User: The target is a restriction endonuclease subunit S from Kineococcus, possibly just one domain of it, and the binder is a 68-residue minibinder.

Target: MPPPGAGEWQADAVTWLLDQAPPEFRSYAVVRHHPLLLAWLVAHHVRAQQEALRAARSTARRDLSQELPPEVAPRLFDVLDREELRLRRLARAVDLLEQAVRGRRFVPRM

Starting binder: MALLKKLKKKKSKKKILAFIKIMKYFKKLKLRYAKAGNPPMAEGFQYLIEVLERHFKEEEEKEAKDKD

This is the structural model for those sequences.
């Protein structure tokens, strides 16, 4: 998990977030100084990828799979499934980083 | 040409045609979202296209090694 420790963890968090983002985010000087804004932008970027993947899976199953050779269609869906898992893990990591940047910790009621 | 080599060549062509069909379809969807004023979805499909291109490249490399 990317936030390492005290002192410089916010700079490490920004670096990690930029590594997950499209390259053009590095051009936005303001995001380097606003980790919460950057985390929010990256979370929305990942969410859009998840939505596109869901749409691609649904439409491919409906419209494309019957036109593919039987040895190709399962491999397509395997790729989509692996990428969906990767994006889910990424979205969770960004969410946890966003919470850490806010300083909000889950405190059990008991 | 040996029968095994001919069968491998035919299988490779069918796989390439299937890949082209998949990419053409997803590129069409990308353009449709862009024209509908939904850049995040269009960029999401571009990302997916790049994932699939990488996967096919990796499969070609793996297949070449497994021949040995």

Where is the site?

Reply: It is a mostly helical surface running from target Gln49 to Leu87, including a loop around Pro69. Two binder helices lie against it. All structures and binding changes here are computed, with no measurement to confirm them. Each variant is built on, and compared with, the best design so far, the incumbent.

User: Take I22W+Y33L. Binder Ile22 packs against target Leu64, Leu68 and Leu76, while Tyr33 grazes target Ala55. What happens?

Reply: The pair is predicted to be severely damaging, and no reliable binding arrangement emerges. Tryptophan may be too large for the space among those leucines, though the two edits cannot be separated.

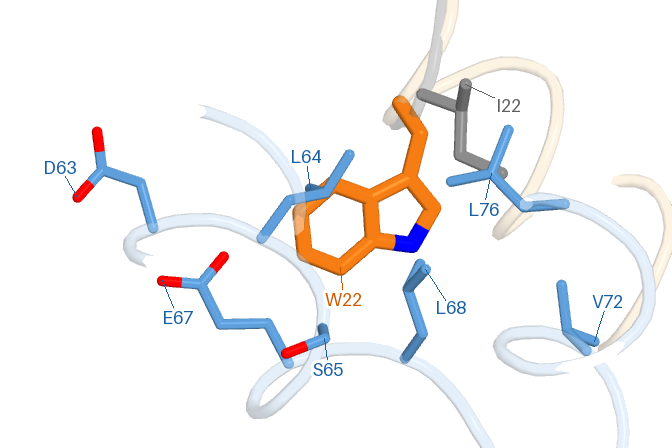
I22W is overlaid on the earlier pose near target Leu64, Leu68 and Leu76, with the old side chain gray, the new one orange and target residues blue. Each close-up shows one of several predicted models, with close polar atoms joined by dashes; a bond that most other predictions lack is treated as absent in the text.

User: And Y25W+F26Q+L48M? Binder Tyr25 hydrogen-bonds to the target's Thr59 backbone and Asp63, packing on both residues and Leu64. Phe26 covers target Ala56 and Ala60, and Leu48 touches target Leu80.

Reply: This too is predicted to be very damaging, leaving the binder's placement uncertain. Polar glutamine may cover two alanines poorly, but any of the edits could be responsible.

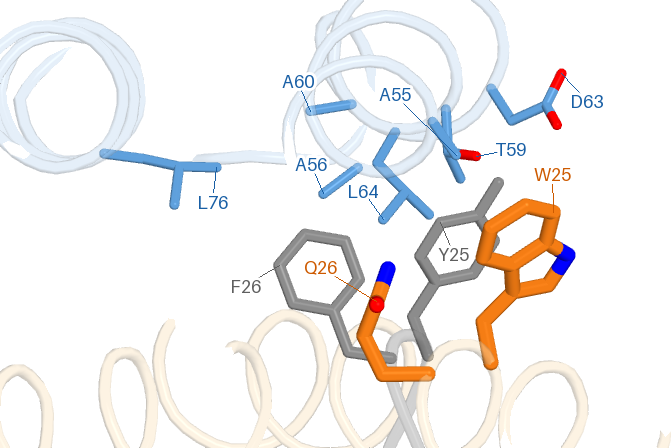
Y25W and F26Q are shown with target Ala56, Thr59, Ala60, Asp63 and Leu64.

User: What about K15L+K28R+L48V? Neither binder lysine has a steady contact, and Leu48 rests on target Leu80.

Reply: The combination is predicted to be advantageous and becomes the incumbent. Val48 packs on target Ala52, Leu53 and Ala56, and binder Tyr47 also reaches Leu53. Leu15 brushes target Val72 and Arg75, while Arg28 stays free. A shorter side chain at 48 may seat the second helix better, although the credit is shared.

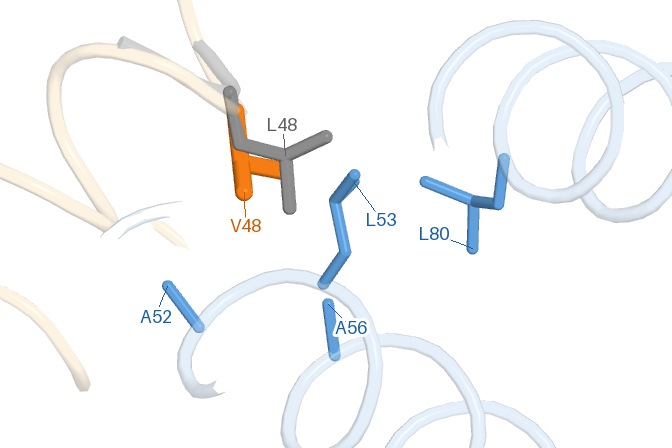
L48V is shown among target Ala52, Leu53, Ala56 and Leu80.

User: Consider K14F+I22L+Y47F. Binder Lys14 touches target Pro69 and forms a salt bridge with Glu71. Ile22 meets the three target leucines. Tyr47 packs on target Gln49, Leu53, Glu83 and Leu87, hydrogen-bonding to Glu83.

Reply: Severe damage is predicted, with no dependable model of the complex. Removing a charge and a hydroxyl sacrifices two polar links, and leucine's different branching may add a poor fit.

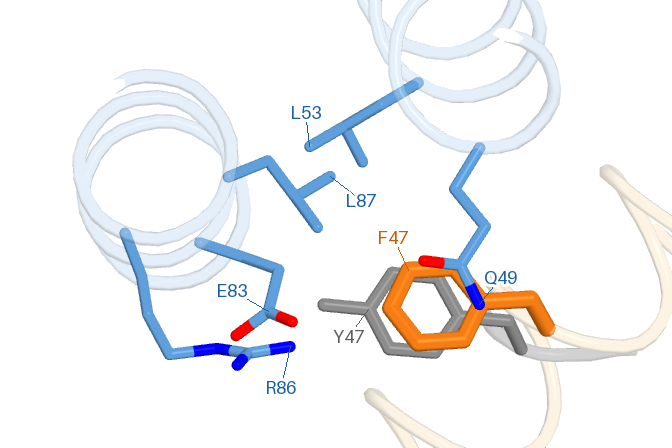
Y47F is shown with target Gln49, Leu53, Glu83, Arg86 and Leu87.

User: How about I22K+F45R+R54L? Besides Ile22's leucine contacts, binder Phe45 lies on target Ala55 and Ala56, and Arg54 forms a salt bridge with target Glu83.

Reply: These edits are predicted to be highly damaging, and the binder finds no convincing position. Placing two charges against nonpolar surface while deleting a salt bridge is a plausible cause.

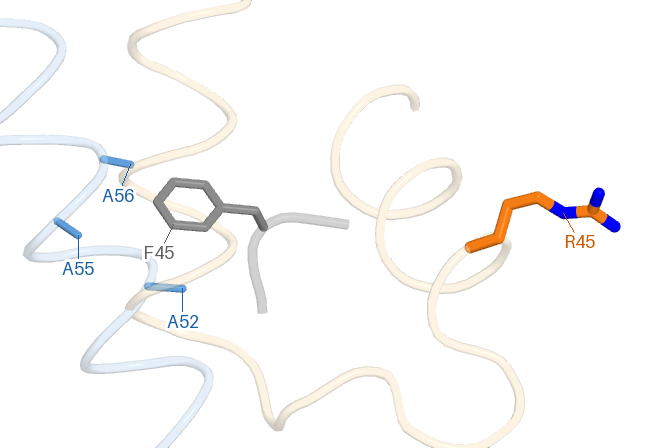
F45R is overlaid on the earlier pose beside target Ala52, Ala55 and Ala56.

User: What does Y25L+F45Y do? Binder Tyr25 hydrogen-bonds to target Thr59 and Asp63 and packs on them and Leu64. Phe45 covers target Ala55 and Ala56.

Reply: It is predicted to be strongly damaging. Leu25 retains only target Leu64, and Tyr45 only Ala56. Leucine probably cannot span the surface that the ring covers, though the added hydroxyl at 45 may also cost something.

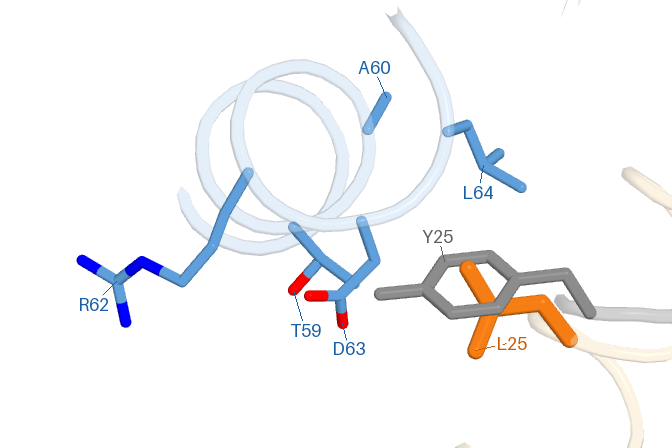
Y25L is shown with target Thr59, Ala60, Asp63 and Leu64.

User: And A18D+Y25V? Binder Ala18 sits against target Pro69 and Val72, and Tyr25 again spans target Thr59, Asp63 and Leu64.

Reply: The prediction is heavy damage, without a trustworthy bound structure. Aspartate brings charge to a nonpolar spot, and valine has even less reach than leucine, so either could explain it.

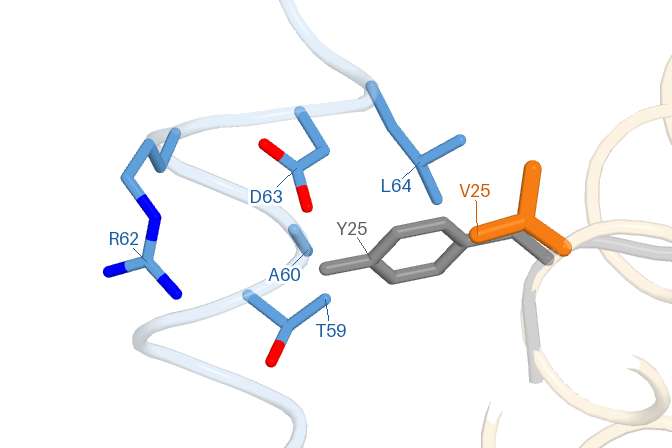
Y25V is shown with target Thr59, Ala60, Asp63 and Leu64.

User: Try L3K+F45V. Binder Leu3 has no lasting contact, and Phe45 packs on target Ala55 and Ala56.

Reply: This pair is predicted to be advantageous, making it the new incumbent. Lys3 stays off the target, and Val45 only skims target Ala52. Binder Tyr25 and Phe26 gain packing on target Ala60, while Tyr25 loses its packing on Thr59, Tyr47 on Leu53, and Val48 on Ala52. The contacts do not clearly explain the gain, but a ring at 45 seems dispensable.

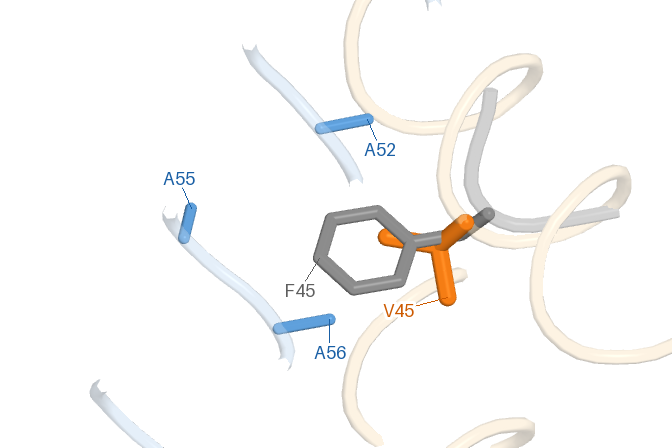
F45V is shown beside target Ala52, Ala55 and Ala56.

User: What of A18Y+I22V? Binder Ala18 touches target Pro69 and Val72, and Ile22 touches target Leu64, Leu68 and Leu76.

Reply: Together they are predicted to be damaging. Both new residues keep the same partners, and binder Lys21 gains target Glu67, but a hydrogen bond from Tyr25 to target Thr59 disappears. Extra bulk at 18 may shift the helix, or valine may fill its space less snugly.

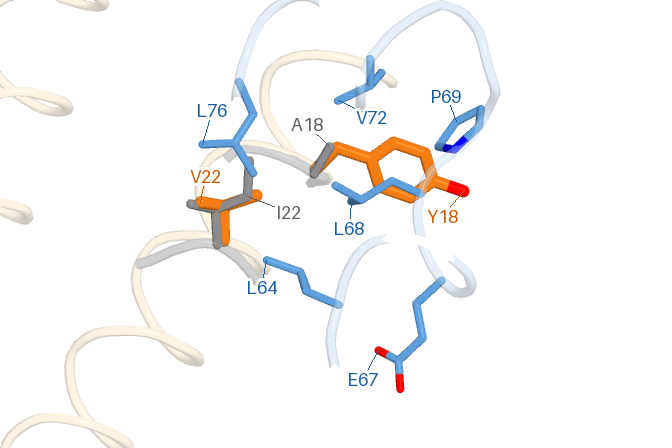
A18Y and I22V are shown with target Leu64, Leu68, Pro69, Val72 and Leu76.

User: And Y25K+Y33W+L52M? Binder Tyr25 hydrogen-bonds to target Thr59 and Asp63 and packs on Ala60, Asp63 and Leu64. Tyr33 grazes target Ala55, and Leu52 contacts target Leu76 and Val79.

Reply: This variant is predicted to be very damaging. Lys25 packs on target Thr59, Asp63 and Leu64 and forms a salt bridge with Asp63. Trp33 and Met52 keep their predecessors' partners, and binder Leu29 gains target Ala55. Perhaps a salt bridge cannot replace a flat ring, though the other edits cloud that reading.

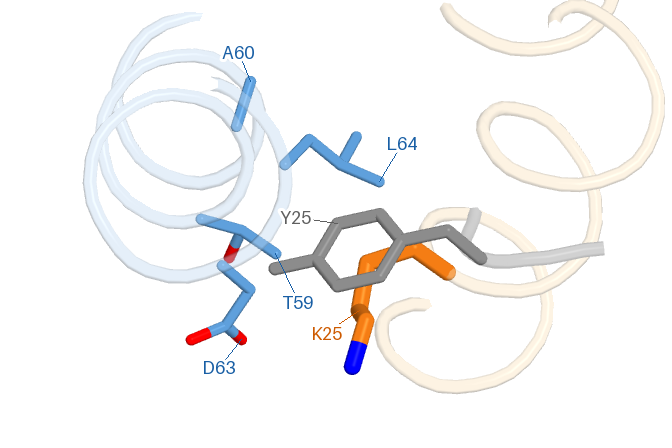
Y25K is shown with target Thr59, Ala60, Asp63 and Leu64.

User: Take M41A+Y47A+L52F. Binder Met41 packs on target Glu51 and Ala52, Tyr47 on target Gln49, Leu87 and its hydrogen-bond partner Glu83, and Leu52 on target Leu76 and Val79.

Reply: Predictions mark it as severely damaging and settle on no credible complex. The alanines probably strip away much of the second helix's contact surface, while phenylalanine may crowd what remains.

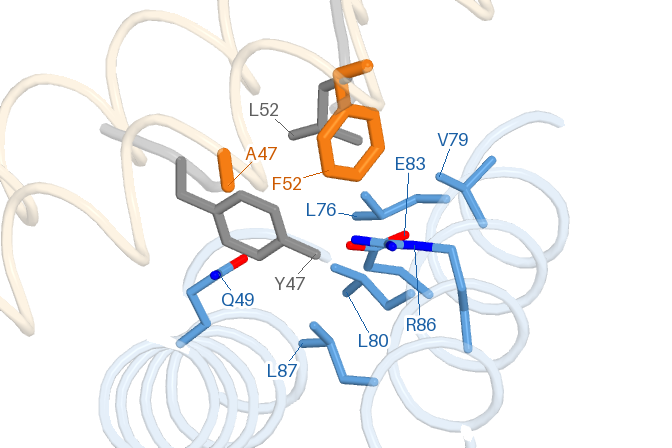
Y47A and L52F are shown with target Gln49, Leu76, Val79, Glu83 and Leu87.

User: What about A18D+F26L+M41K? Binder Ala18 meets target Pro69 and Val72, Phe26 meets target Ala56 and Ala60, and Met41 meets target Glu51 and Ala52.

Reply: The set is predicted to be highly damaging, with the binding arrangement unresolved. Both variants containing Asp18 fare this way, which suggests that charge is unwelcome there, but neither isolates it.

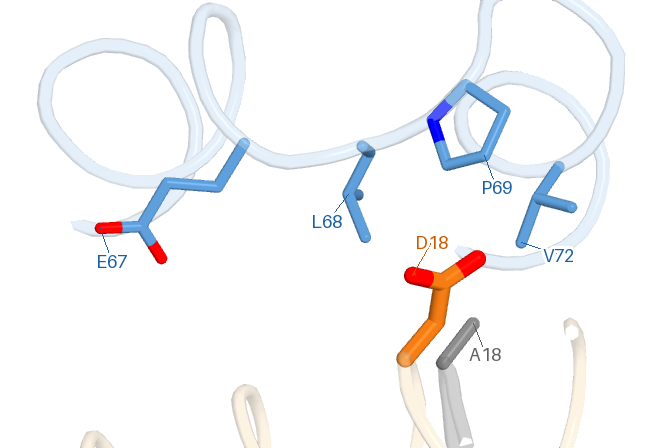
A18D is shown near target Glu67, Leu68, Pro69 and Val72.

User: And H55E alone? Binder His55 packs on target Val79.

Reply: It is predicted to be tolerated, with essentially no change, so the incumbent stays. Glu55 keeps Val79 and adds a salt bridge to target Arg82. Water may compete for that pairing, leaving little net benefit.

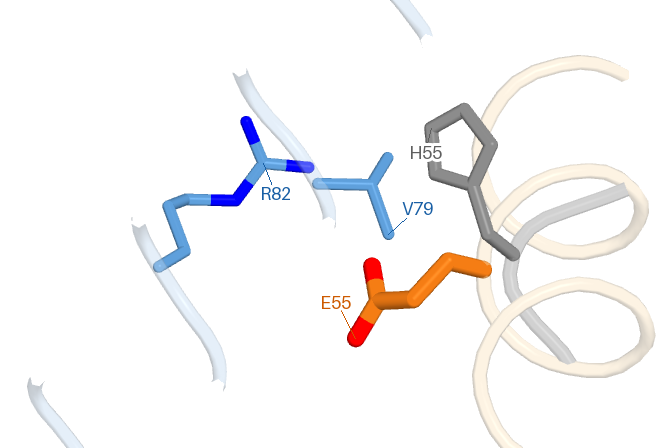
H55E is shown with target Val79 and Arg82.

User: How does V48T fare? Binder Val48 packs on target Leu53 and Ala56.

Reply: This single edit is predicted to be strongly damaging. Thr48 keeps Leu53 but loses Ala56, while binder Tyr25 regains packing on target Thr59. Threonine is nearly valine's shape, so the likely problem is a hydroxyl replacing a methyl against nonpolar surface.

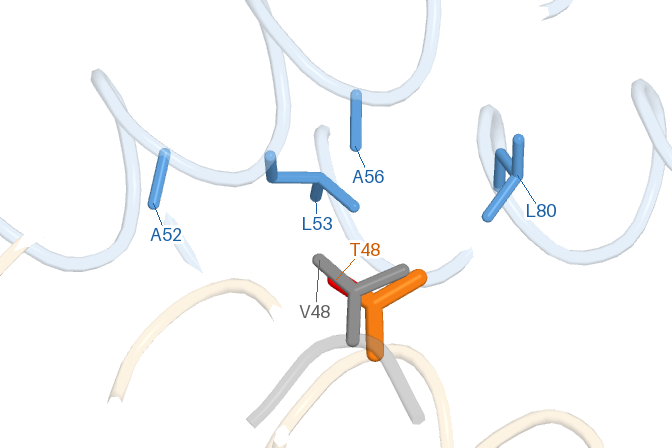
V48T is shown among target Ala52, Leu53, Ala56 and Leu80.

User: Consider Y47F+V48I+H55E. Binder Tyr47 contacts target Gln49, Glu83 and Leu87, hydrogen-bonding to Glu83. Val48 touches target Leu53 and Ala56, and His55 touches target Val79.

Reply: The trio is predicted to be damaging. Phe47 loses the hydrogen bond and Leu87, Ile48 loses Ala56, and Glu55 again pairs with Arg82. Binder Lys21 gains target Glu67, and Tyr25 loses its hydrogen bond to target Asp63. Since H55E alone is tolerated, the missing hydroxyl at 47 or the added bulk at 48 is the likelier cause.

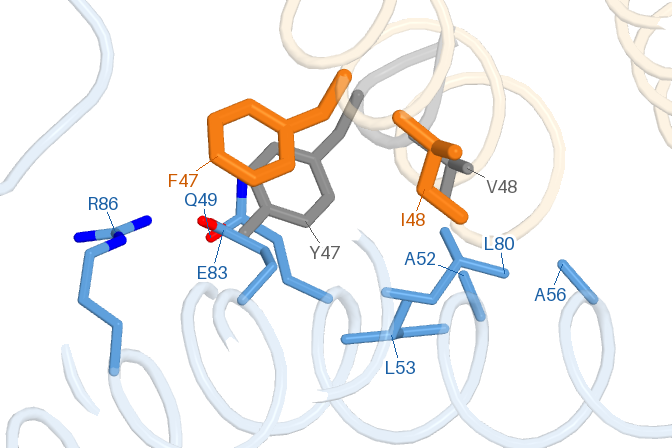
Y47F and V48I are shown with target Gln49, Leu53, Ala56 and Glu83.

User: What about Y25F? Binder Tyr25 hydrogen-bonds to target Thr59 and Asp63 and packs on Ala60, Asp63 and Leu64.

Reply: It is predicted to be advantageous and takes over as the incumbent. Phe25 gives up the hydrogen bonds but packs on all four of those target residues, and binder Leu29 gains target Thr59. The ring seems to be what matters, perhaps settling better without a hydroxyl to accommodate.

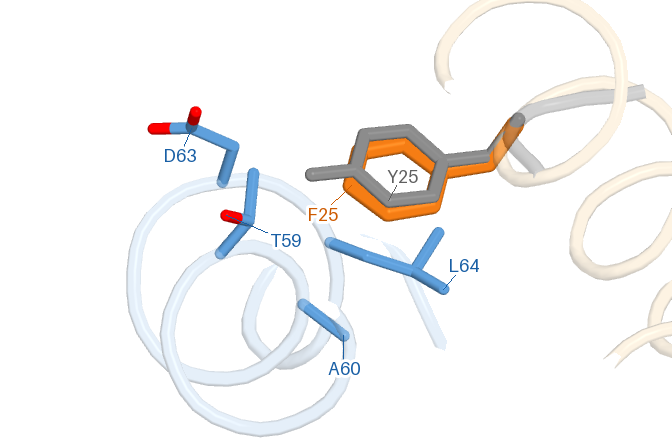
Y25F is shown with target Thr59, Ala60, Asp63 and Leu64.

User: And F25Y+L29K? Binder Phe25 packs on target Thr59, Ala60, Asp63 and Leu64, and Leu29 on target Ala56 and Thr59.

Reply: That pairing is predicted to be damaging. Tyr25 recovers its hydrogen bonds but packs only on Asp63 and Leu64, and Lys29 keeps only Thr59. Binder Phe26 loses target Ala60, and Met41 loses target Glu51 and Ala52. Tyr47 gains target Leu53 and Val48 gains Ala52, apparently too little to compensate.

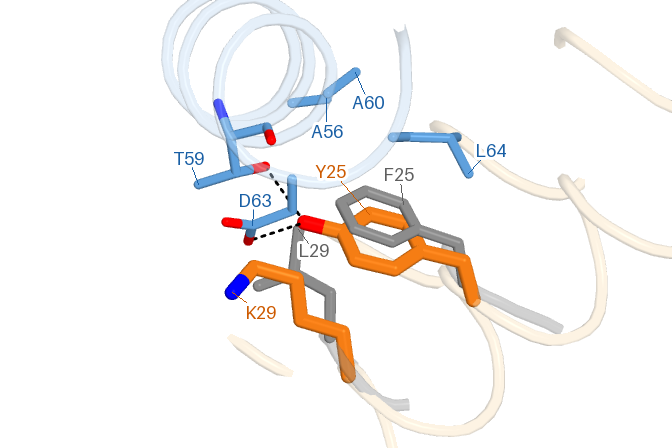
F25Y and L29K are shown with target Ala56, Thr59, Ala60, Asp63 and Leu64.

User: How about F25Y+L31K? Binder Phe25 has those same partners, and Leu31 has no steady contact.

Reply: Damage is predicted here as well. Tyr25 hydrogen-bonds to the target's Thr59 backbone and Asp63, but neither it nor Leu29 packs on Thr59. Binder Arg54 also comes near the like-charged target Arg86. Lys31 stays off the target, so the restored hydroxyl is the likelier cause.

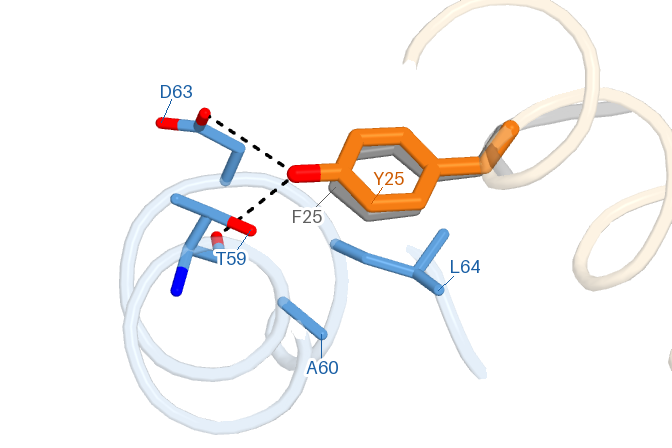
F25Y is shown with target Thr59, Ala60, Asp63 and Leu64.

User: Which design comes out best overall?

Reply: The one carrying L3K+K15L+Y25F+K28R+F45V+L48V. It has a confidently modelled interface and is predicted to bind far better than the start.

Final binder: MAKLKKLKKKKSKKLILAFIKIMKFFKRLKLRYAKAGNPPMAEGVQYVIEVLERHFKEEEEKEAKDKD

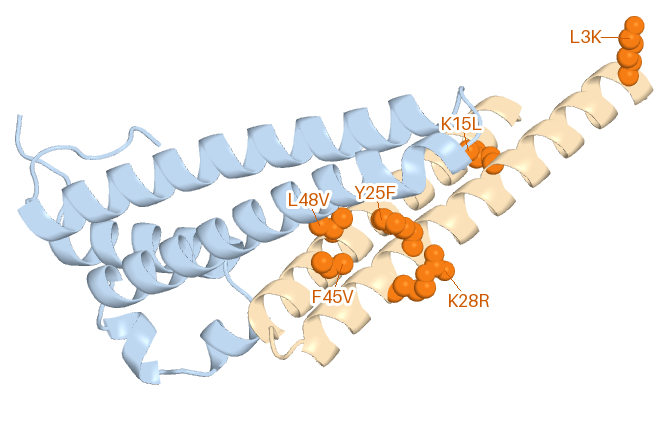
The final complex is shown with the target pale blue, the binder pale orange and the side chains that differ from the start as orange spheres.

User: So what does this target want from a binder?

Reply: The predictions favor well-fitted nonpolar packing. The clearest preferences are phenylalanine at binder position 25, across target Thr59, Ala60, Asp63 and Leu64, and valine at 48, against target Leu53.

Other positions change only in combinations, so their lessons are less certain. On the binder's first helix, the predictions favor a small Ala18 by the target loop, Ile22 against the leucines, and Phe26 and Leu29 over target Ala56. On the second, they favor Met41 and Leu52 for packing, Tyr47 with its hydroxyl on target Glu83, and valine as sufficient at 45. Binder Lys14 and Glu59 form salt bridges with target Glu71 and Arg75 in the final model.

The predictions argue against a polar group at 48, a nonaromatic residue at 25, and probably charge or extra bulk at 18 and 22. Added hydrogen bonds or salt bridges are not worth pursuing at the expense of packing.